# Editing a minibinder against a phage tail assembly protein

Let's begin with the surface our binder covers, on a phage tail assembly protein from Pseudomonadota. It is mostly helical, with a patch of hydrophobic side chains flanked by charged and polar ones.

Here is the target: MESHMQEHTWLRQQGDNVTITLSRPESFNGVKTNQLQLRAPTVRDMRGAQKLHPNDAEDRELALFASLAQVAPSDLEQLKLSDYHRLQEGYFRLVSDAGAEPTPVADTGAPAGE

And here is our 79-residue starting binder: EEEEEEEEALENLSEEDRKYYRKMKKFYEENKERLIKKLNKKMASNDDDDDDDEEIELLMLVLQDLIEAFRAMLQRFLQ

Predicted complex (target, then binder):
């Protein structure tokens, strides 16, 4: 029985970005793909999302993720909840540096294109 | 206390909803701990580095949003 280590095959962190593989392809900006890339948020990103949705934390998060992934918020509304949760995991990894703080294997982030 | 009331409310949910709630609660609490730990570490450095000040503000904003999002999720599942 494996310990609940959350080694996610669908999550790849590359410096200030994470790539999330979705469980199925979805349409983003008119392009069908099963991958989204999130960049690390900045204070400007957080403040921008707060201005858009000052009283709705869920809509604020949606707008923030859409900005970080450069997609429309409506594109994210179509996601399965499990795929949306994958985005949340990647986002919190970027913010907390939980997996990025010098784990010694940063080289594995190479773009081998395999 | 509040934990006991949470447990009773959870029993009113379907098994699928209860599993999802517990997974999300664990997810939010673990990330909250990571953010608080990182925030405390940055504040304890007490260095006048401008980059540290901006990162502290970012962490505070993210932590605030995480707490609000968790609370909103609780309201939807436990109302």
């Amino acid at each position: 029985m494996e310990s609940h280590m959350q080694e996610h095959t669908w999550l790849r962190q590359q410096g200030d970005n994470v790539t999330i593989t979705l469980s199925r392809p979805e349409s983003f900006n008119g392009v069908k793909t099963n991958q989204l890339q999130l960049r690390a948020p900045t204070v400007r990103d957080m403040r921008g999302a707060q201005k858009l949705h000052p009283n709705d934390a869920e809509d604020r998060e949606l707008a923030l993720f859409a900005s970080l992934a450069q997609v429309a918020p409506s594109d994210l509304e179509q996601l399965k909840l499990s795929d949306y949760h994958r985005l949340q995991e990647g986002y919190f990894r970027l913010v907390s540096d939980a997996g990025a703080e010098p784990t010694p294997v940063a080289d594995t982030g190479a773009p081998a294109g395999e | 206390e509040e934990e006991e009331e949470e447990e009773e409310a959870l029993e009113n949910l379907s098994e699928e909803d209860r599993k999802y709630y517990r997974k999300m609660k664990k997810f939010y609490e673990e990330n909250k701990e990571r953010l608080i730990k990182k925030l405390n570490k940055k504040m304890a450095s007490n260095d006048d580095d401008d980059d540290d000040d901006e990162e502290i503000e970012l962490l505070m904003l993210v932590l605030q949003d995480l707490i609000e999002a968790f609370r909103a999720m609780l309201q939807r599942f436990l109302q």

The binder's second helix lies along the target's His85, Gln88 and Phe92, while its third covers the target's Val43 and Met46 and reaches Arg47 and Arg60. Every structure and outcome I describe is computed, not measured. A script picks the edits, and each mutant is compared with the best design so far, the baseline.

## F27L + E57D + L58Y + L59I

Binder Phe27 rests on the target's Gln88, Glu89 and Phe92. Binder Glu57 pairs with target Arg47, Leu58 covers target Thr42 and Val43, and Leu59 grazes target Val95. Predicted affinity, with the baseline as reference, decreases sharply. No reliable pose emerges, so I can't single out a cause.

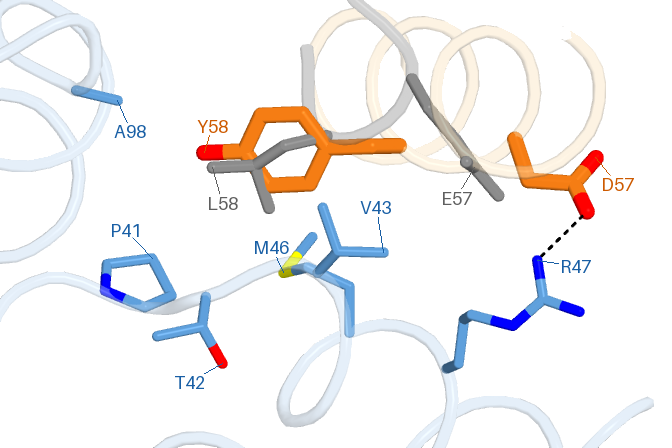
L58Y and E57D near target Thr42, Val43 and Arg47, with old side chains gray, new ones orange and target residues blue. Only one of the repeated predictions is pictured each time, with dashes for its possible hydrogen bonds; the text counts only contacts that most of the models share.

## N31Y + K38F + E57D + D65Y

Binder Asn31 touches target Phe92, Lys38 brushes target Ser96, and Glu57 and Asp65 pair with target Arg47 and Arg60. So edited, the binder is predicted to bind far less readily. Its placement is uncertain, though disturbing both salt bridges may contribute.

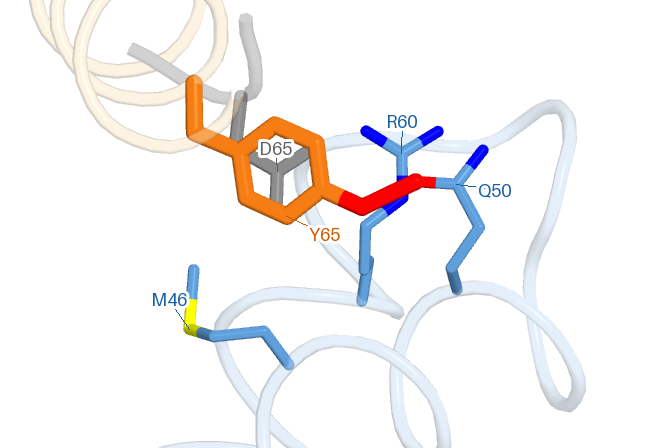
D65Y beside target Met46, Gln50 and Arg60.

## D65N

Now binder Asp65, which lies against target Met46 and pairs with Arg60, changes alone. In a word, the prediction is better, and we have a new baseline. Asn65 hydrogen-bonds to the same arginine. A neutral amide probably costs less than a carboxylate to strip of water beside a hydrophobic patch.

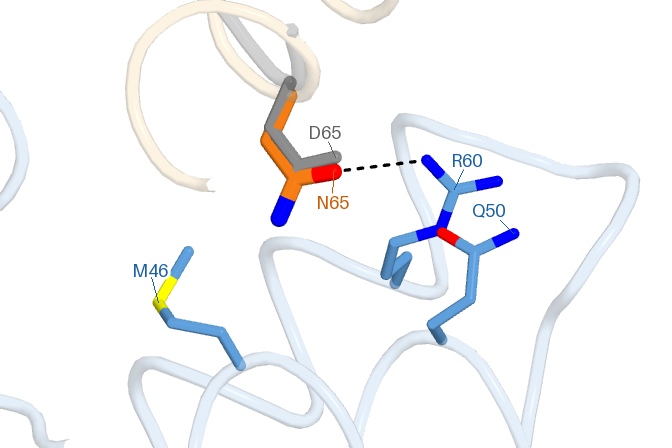
D65N with target Met46, Gln50 and Arg60.

## F27W + K41R

Binder Phe27 sits on target Gln88, Glu89 and Phe92, while Lys41 has no steady partner. Computed affinity increases, and both edits carry forward. Trp27 keeps those contacts, reaches target His85 and hydrogen-bonds to target Glu89. Its larger ring with an NH donor is the likely reason, although the edits aren't separated.

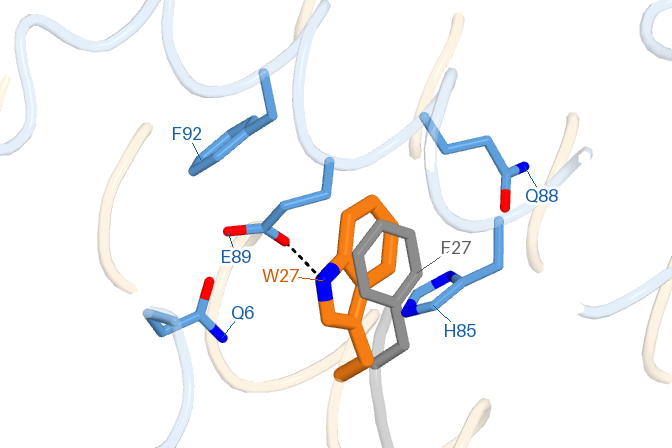
F27W among target His85, Gln88, Glu89 and Phe92.

## L66A

In this baseline, binder Leu66 no longer touches the target steadily. With alanine there, the binder is expected to bind much less readily. Ala66 actually meets target Phe92, while binder Arg34 leaves it. The contacts don't explain so large a drop.

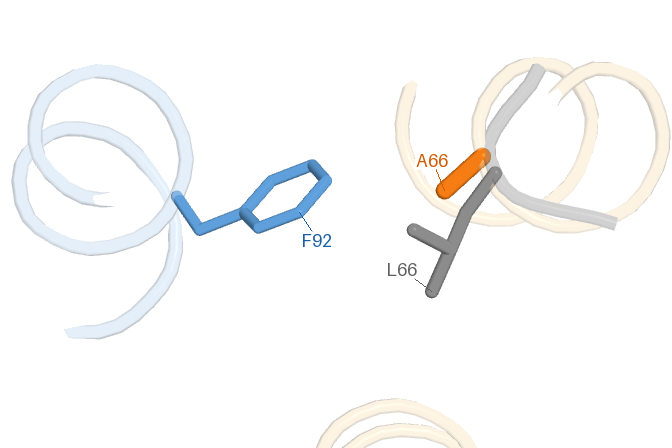
L66A beside target Phe92.

## K38V + E57S + L59I + L61N

Binder Lys38 hydrogen-bonds to the backbone of target Ser96, Glu57 pairs with target Arg47, Leu59 skims target Val95, and Leu61 covers target Met46. My summary of this prediction: far worse. There is no dependable pose, perhaps because polar and hydrophobic contacts are removed together.

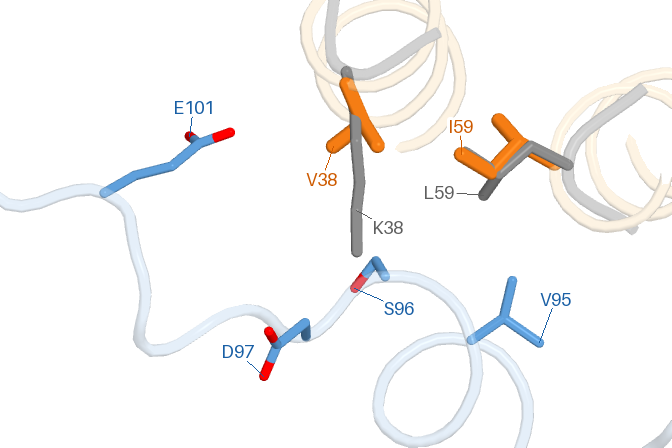
K38V and L59I, laid onto the baseline's pose, near target Val95, Ser96 and Asp97.

## M24V + E30Y

Binder Met24 leans on target His85, and Glu30 has no lasting contact. Modelled affinity falls steeply. Neither new residue engages the target, and binder Arg34 and Lys38 lose packing too. Valine may be too short to reach, and it is less comfortable in a helix.

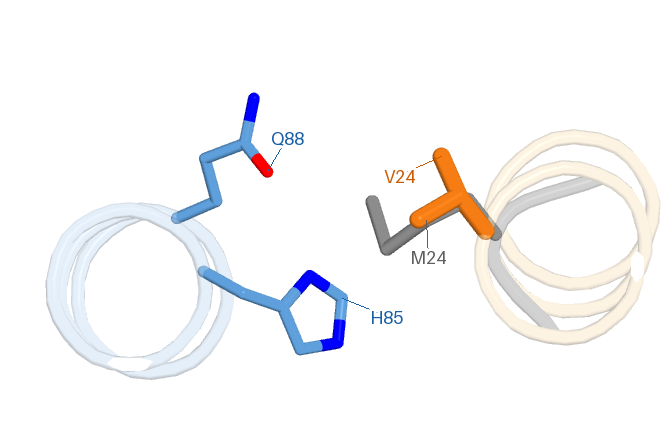
M24V near target His85 and Gln88.

## E57V + L58F + L59R + E68L

Binder Glu57 and Glu68 pair with target Arg47 and Arg60, Leu58 covers target Thr42, Val43 and Met46, and Leu59 grazes target Val95. This mutant is predicted to bind far less readily. It can't be placed reliably, plausibly because two acidic partners for the arginines are gone.

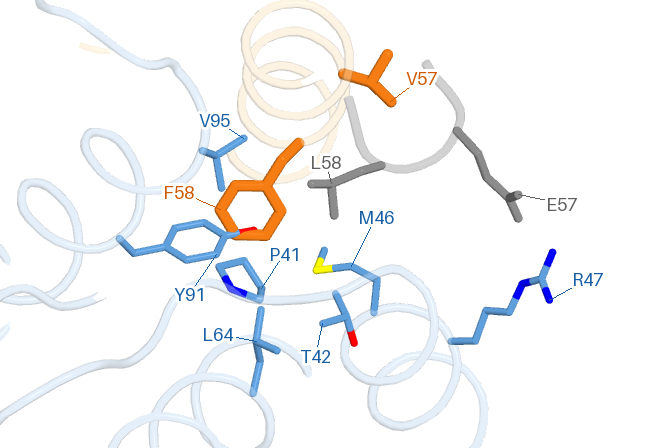
L58F and E57V, laid onto the baseline's pose, near target Thr42, Met46 and Arg47.

## M73F

Binder Met73 makes no steady target contact. In a word, the prediction is neutral, and the baseline stays. Phe73 makes none either, which probably explains the tolerance.

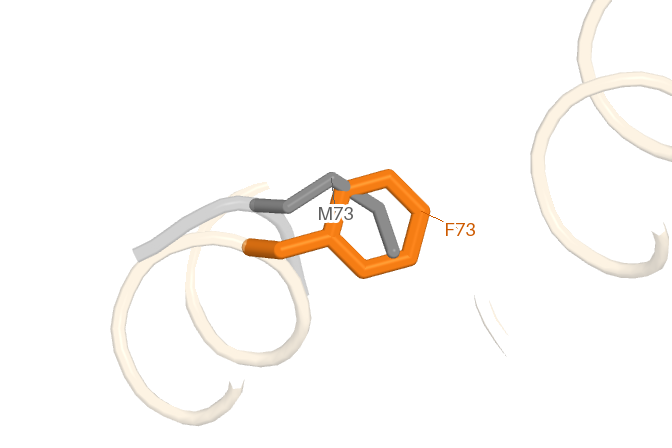
M73F, with no target residue close enough to draw.

## L58M + L61R

Both binder leucines touch target Met46, and Leu58 also covers target Thr42 and Val43. Predicted affinity is maintained, so we keep the leucines. Met58 makes only glancing contacts, while Arg61 still lies on target Met46. Its long hydrocarbon stem may substitute for leucine, despite the like charge of target Arg47 nearby.

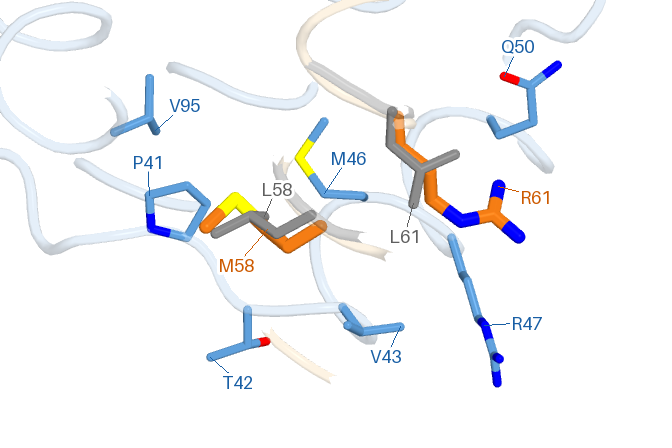
L58M and L61R near target Val43, Met46 and Arg47.

## V62I

Binder Val62 nestles among target Met46, Tyr91 and Val95. With one extra carbon, the binder is expected to bind less readily. Ile62 loses target Tyr91, and binder Leu58 comes off target Met46, suggesting a site with little spare room.

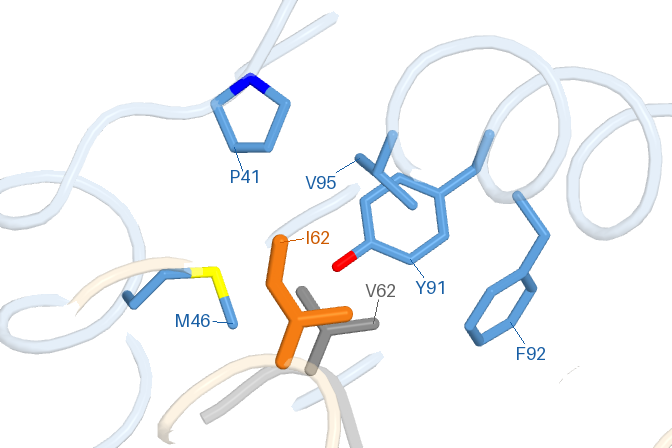
V62I among target Met46, Tyr91 and Val95.

## R34Y + E57M + L61V + R76Y

Binder Arg34 touches target Phe92, Leu61 touches target Met46, and Glu57 and Arg76 pair with target Arg47 and Glu58. The computed verdict is much worse. No trustworthy pose remains; losing two salt bridges is one possible cause.

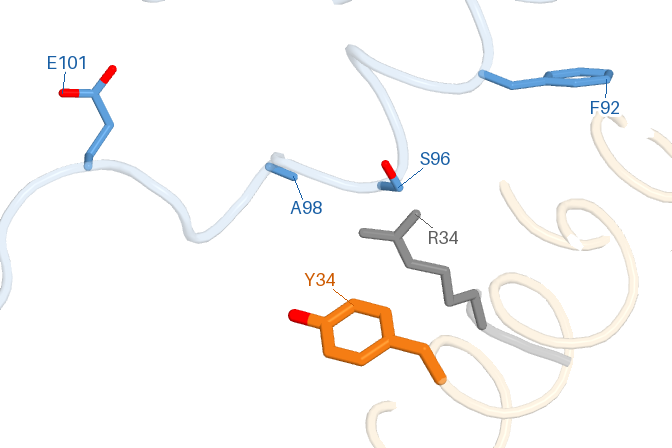
R34Y near target Phe92 and Ser96.

## L35S

Binder Leu35 presses against target Phe92. Following this single edit, predicted affinity decreases greatly, and the pose becomes uncertain. A small, polar serine presumably can't supply the hydrophobic cover that this ring needs.

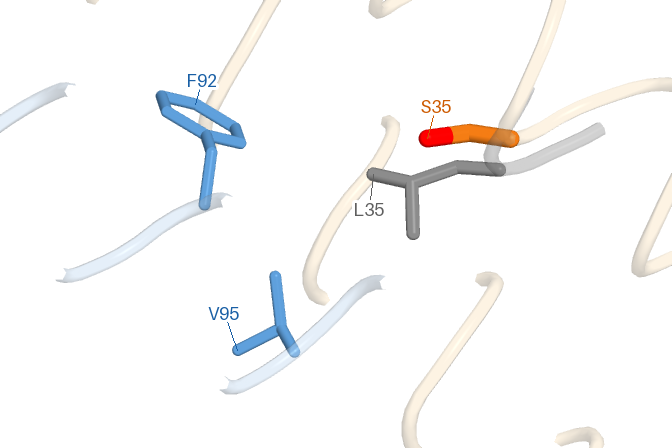
L35S beside target Phe92 and Val95.

## E6N + M24R + K32I + L66A

Of these binder residues, only Met24 has a steady partner, target His85. The binder is now predicted to bind more readily, and all four edits enter the baseline. Arg24 keeps that contact and hydrogen-bonds to target Gln88. Ala66 meets target Phe92, while Asn6 and Ile32 stay unengaged. Elsewhere, binder Tyr20 gains target His85, and Leu35 gains target Val95.

The new hydrogen bonds may explain the gain, but no edit is isolated. Notice that L66A alone was very costly: an edit's company matters.

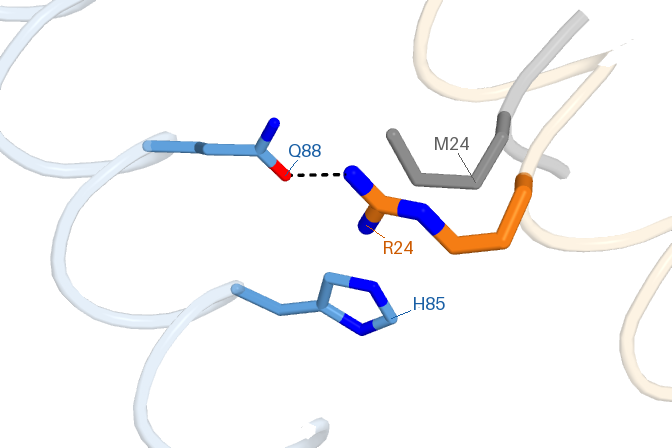
M24R beside target His85 and Gln88.

## E8A + F70K

Neither Glu8 nor Phe70 of the binder holds on to the target. My word for this prediction is neutral, and the baseline stands. The replacements make no steady contact either, so the interface probably feels little change.

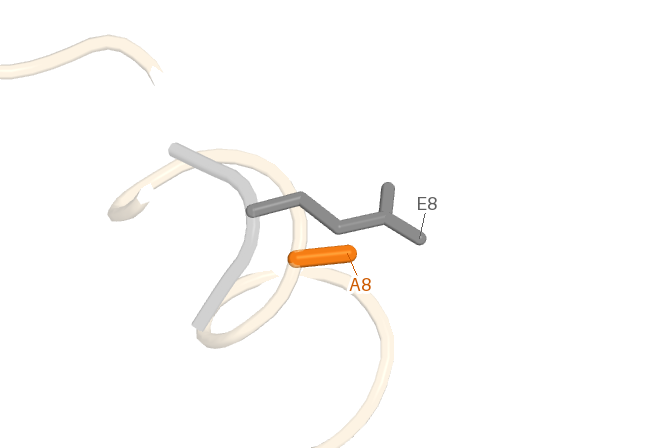
E8A, with no target residue within drawing range.

## R24M + R41K + N65D + I67L

Binder Arg24 and Asn65 hydrogen-bond to target Gln88 and Arg60, while Arg41 and Ile67 lack steady partners. Modelled affinity decreases. Met24 loses its hydrogen bond, and although Asp65 restores a salt bridge, binder Tyr28 and Arg76 lose their bonds to target Gln88 and Glu58. That fits our earlier readings of positions 24 and 65 without separating them.

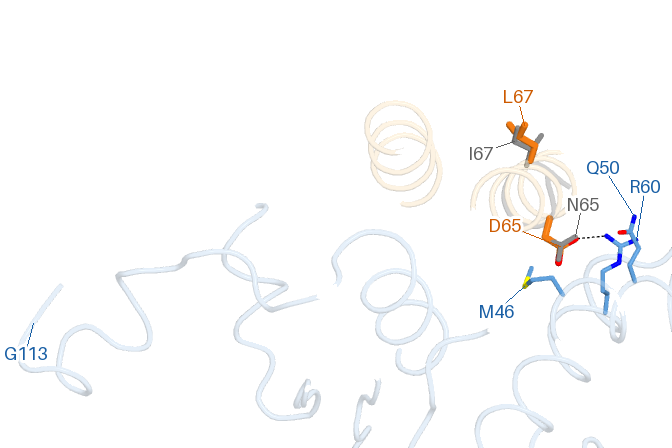
N65D and I67L with target Met46, Gln50 and Arg60.

## Y20W + R24K + R41V + R71E

Binder Tyr20 touches target Leu81 and His85, and Arg24 engages target His85 and Gln88; Arg41 and Arg71 have no steady partners. This mutant is expected to bind about as before and isn't kept. Trp20 covers the same residues, and Lys24 hydrogen-bonds to both of the arginine's partners, so similar chemistry seems to suffice.

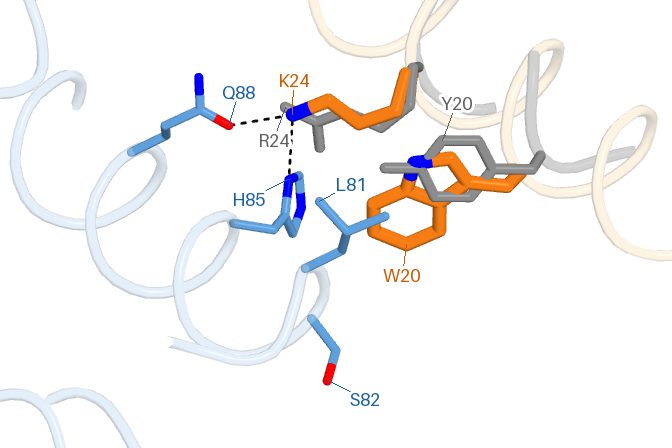
Y20W and R24K near target Leu81, His85 and Gln88.

## Y20I + W27M + N40F + R71H

Binder Tyr20 and Trp27 hydrogen-bond to target His85 and Glu89, while Asn40 and Arg71 make no lasting contact. Summed up, the prediction is far worse. Ile20 keeps only target Leu81, and Met27 touches target His85, Gln88 and Phe92 without a hydrogen bond. Losing both rings and their polar groups is the likely cost.

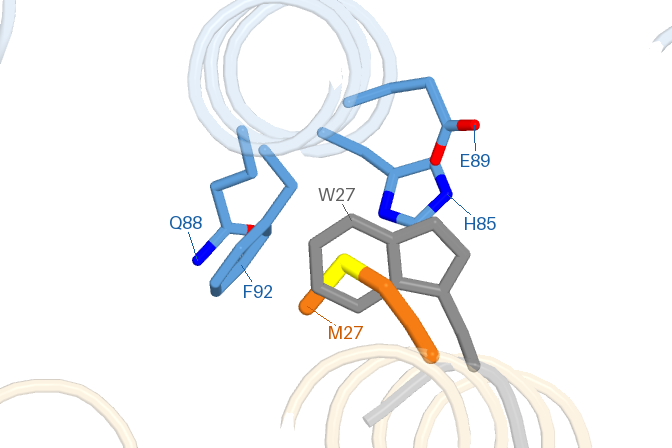
W27M among target His85, Gln88, Glu89 and Phe92.

## What this target wants

The best design carries E6N + M24R + F27W + K32I + K41R + D65N + L66A. It is predicted to bind far better than the start, with a confidently modelled interface.

Here is its sequence: EEEEENEEALENLSEEDRKYYRKRKKWYEENIERLIKKLNRKMASNDDDDDDDEEIELLMLVLQNAIEAFRAMLQRFLQ

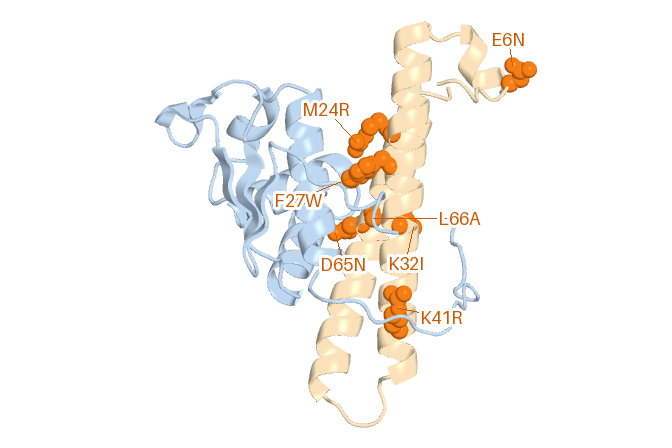
The final complex, with the target pale blue, the binder pale orange and side chains that differ from the start as orange spheres.

On the binder's second helix, the predictions favor an aromatic ring at 20, a long hydrogen-bond donor at 24 and tryptophan at 27, together facing target His85, Gln88 and Glu89. They also favor leucine at 35, against target Phe92.

On the third helix, they favor long aliphatic chains at 58 and 61 and a compact valine at 62, around target Met46. Neutral asparagine is preferred to aspartate at 65. Binder Glu57, Glu68 and Arg76 complement target Arg47, Arg60 and Glu58, and every mutant that changes Glu57 loses its pose, although none changes it alone.

The predictions argue against serine at 35, isoleucine at 62 and alanine at 66 on its own. More tentatively, they discourage shortening 24, removing the rings at 20 and 27, or giving up those salt bridges.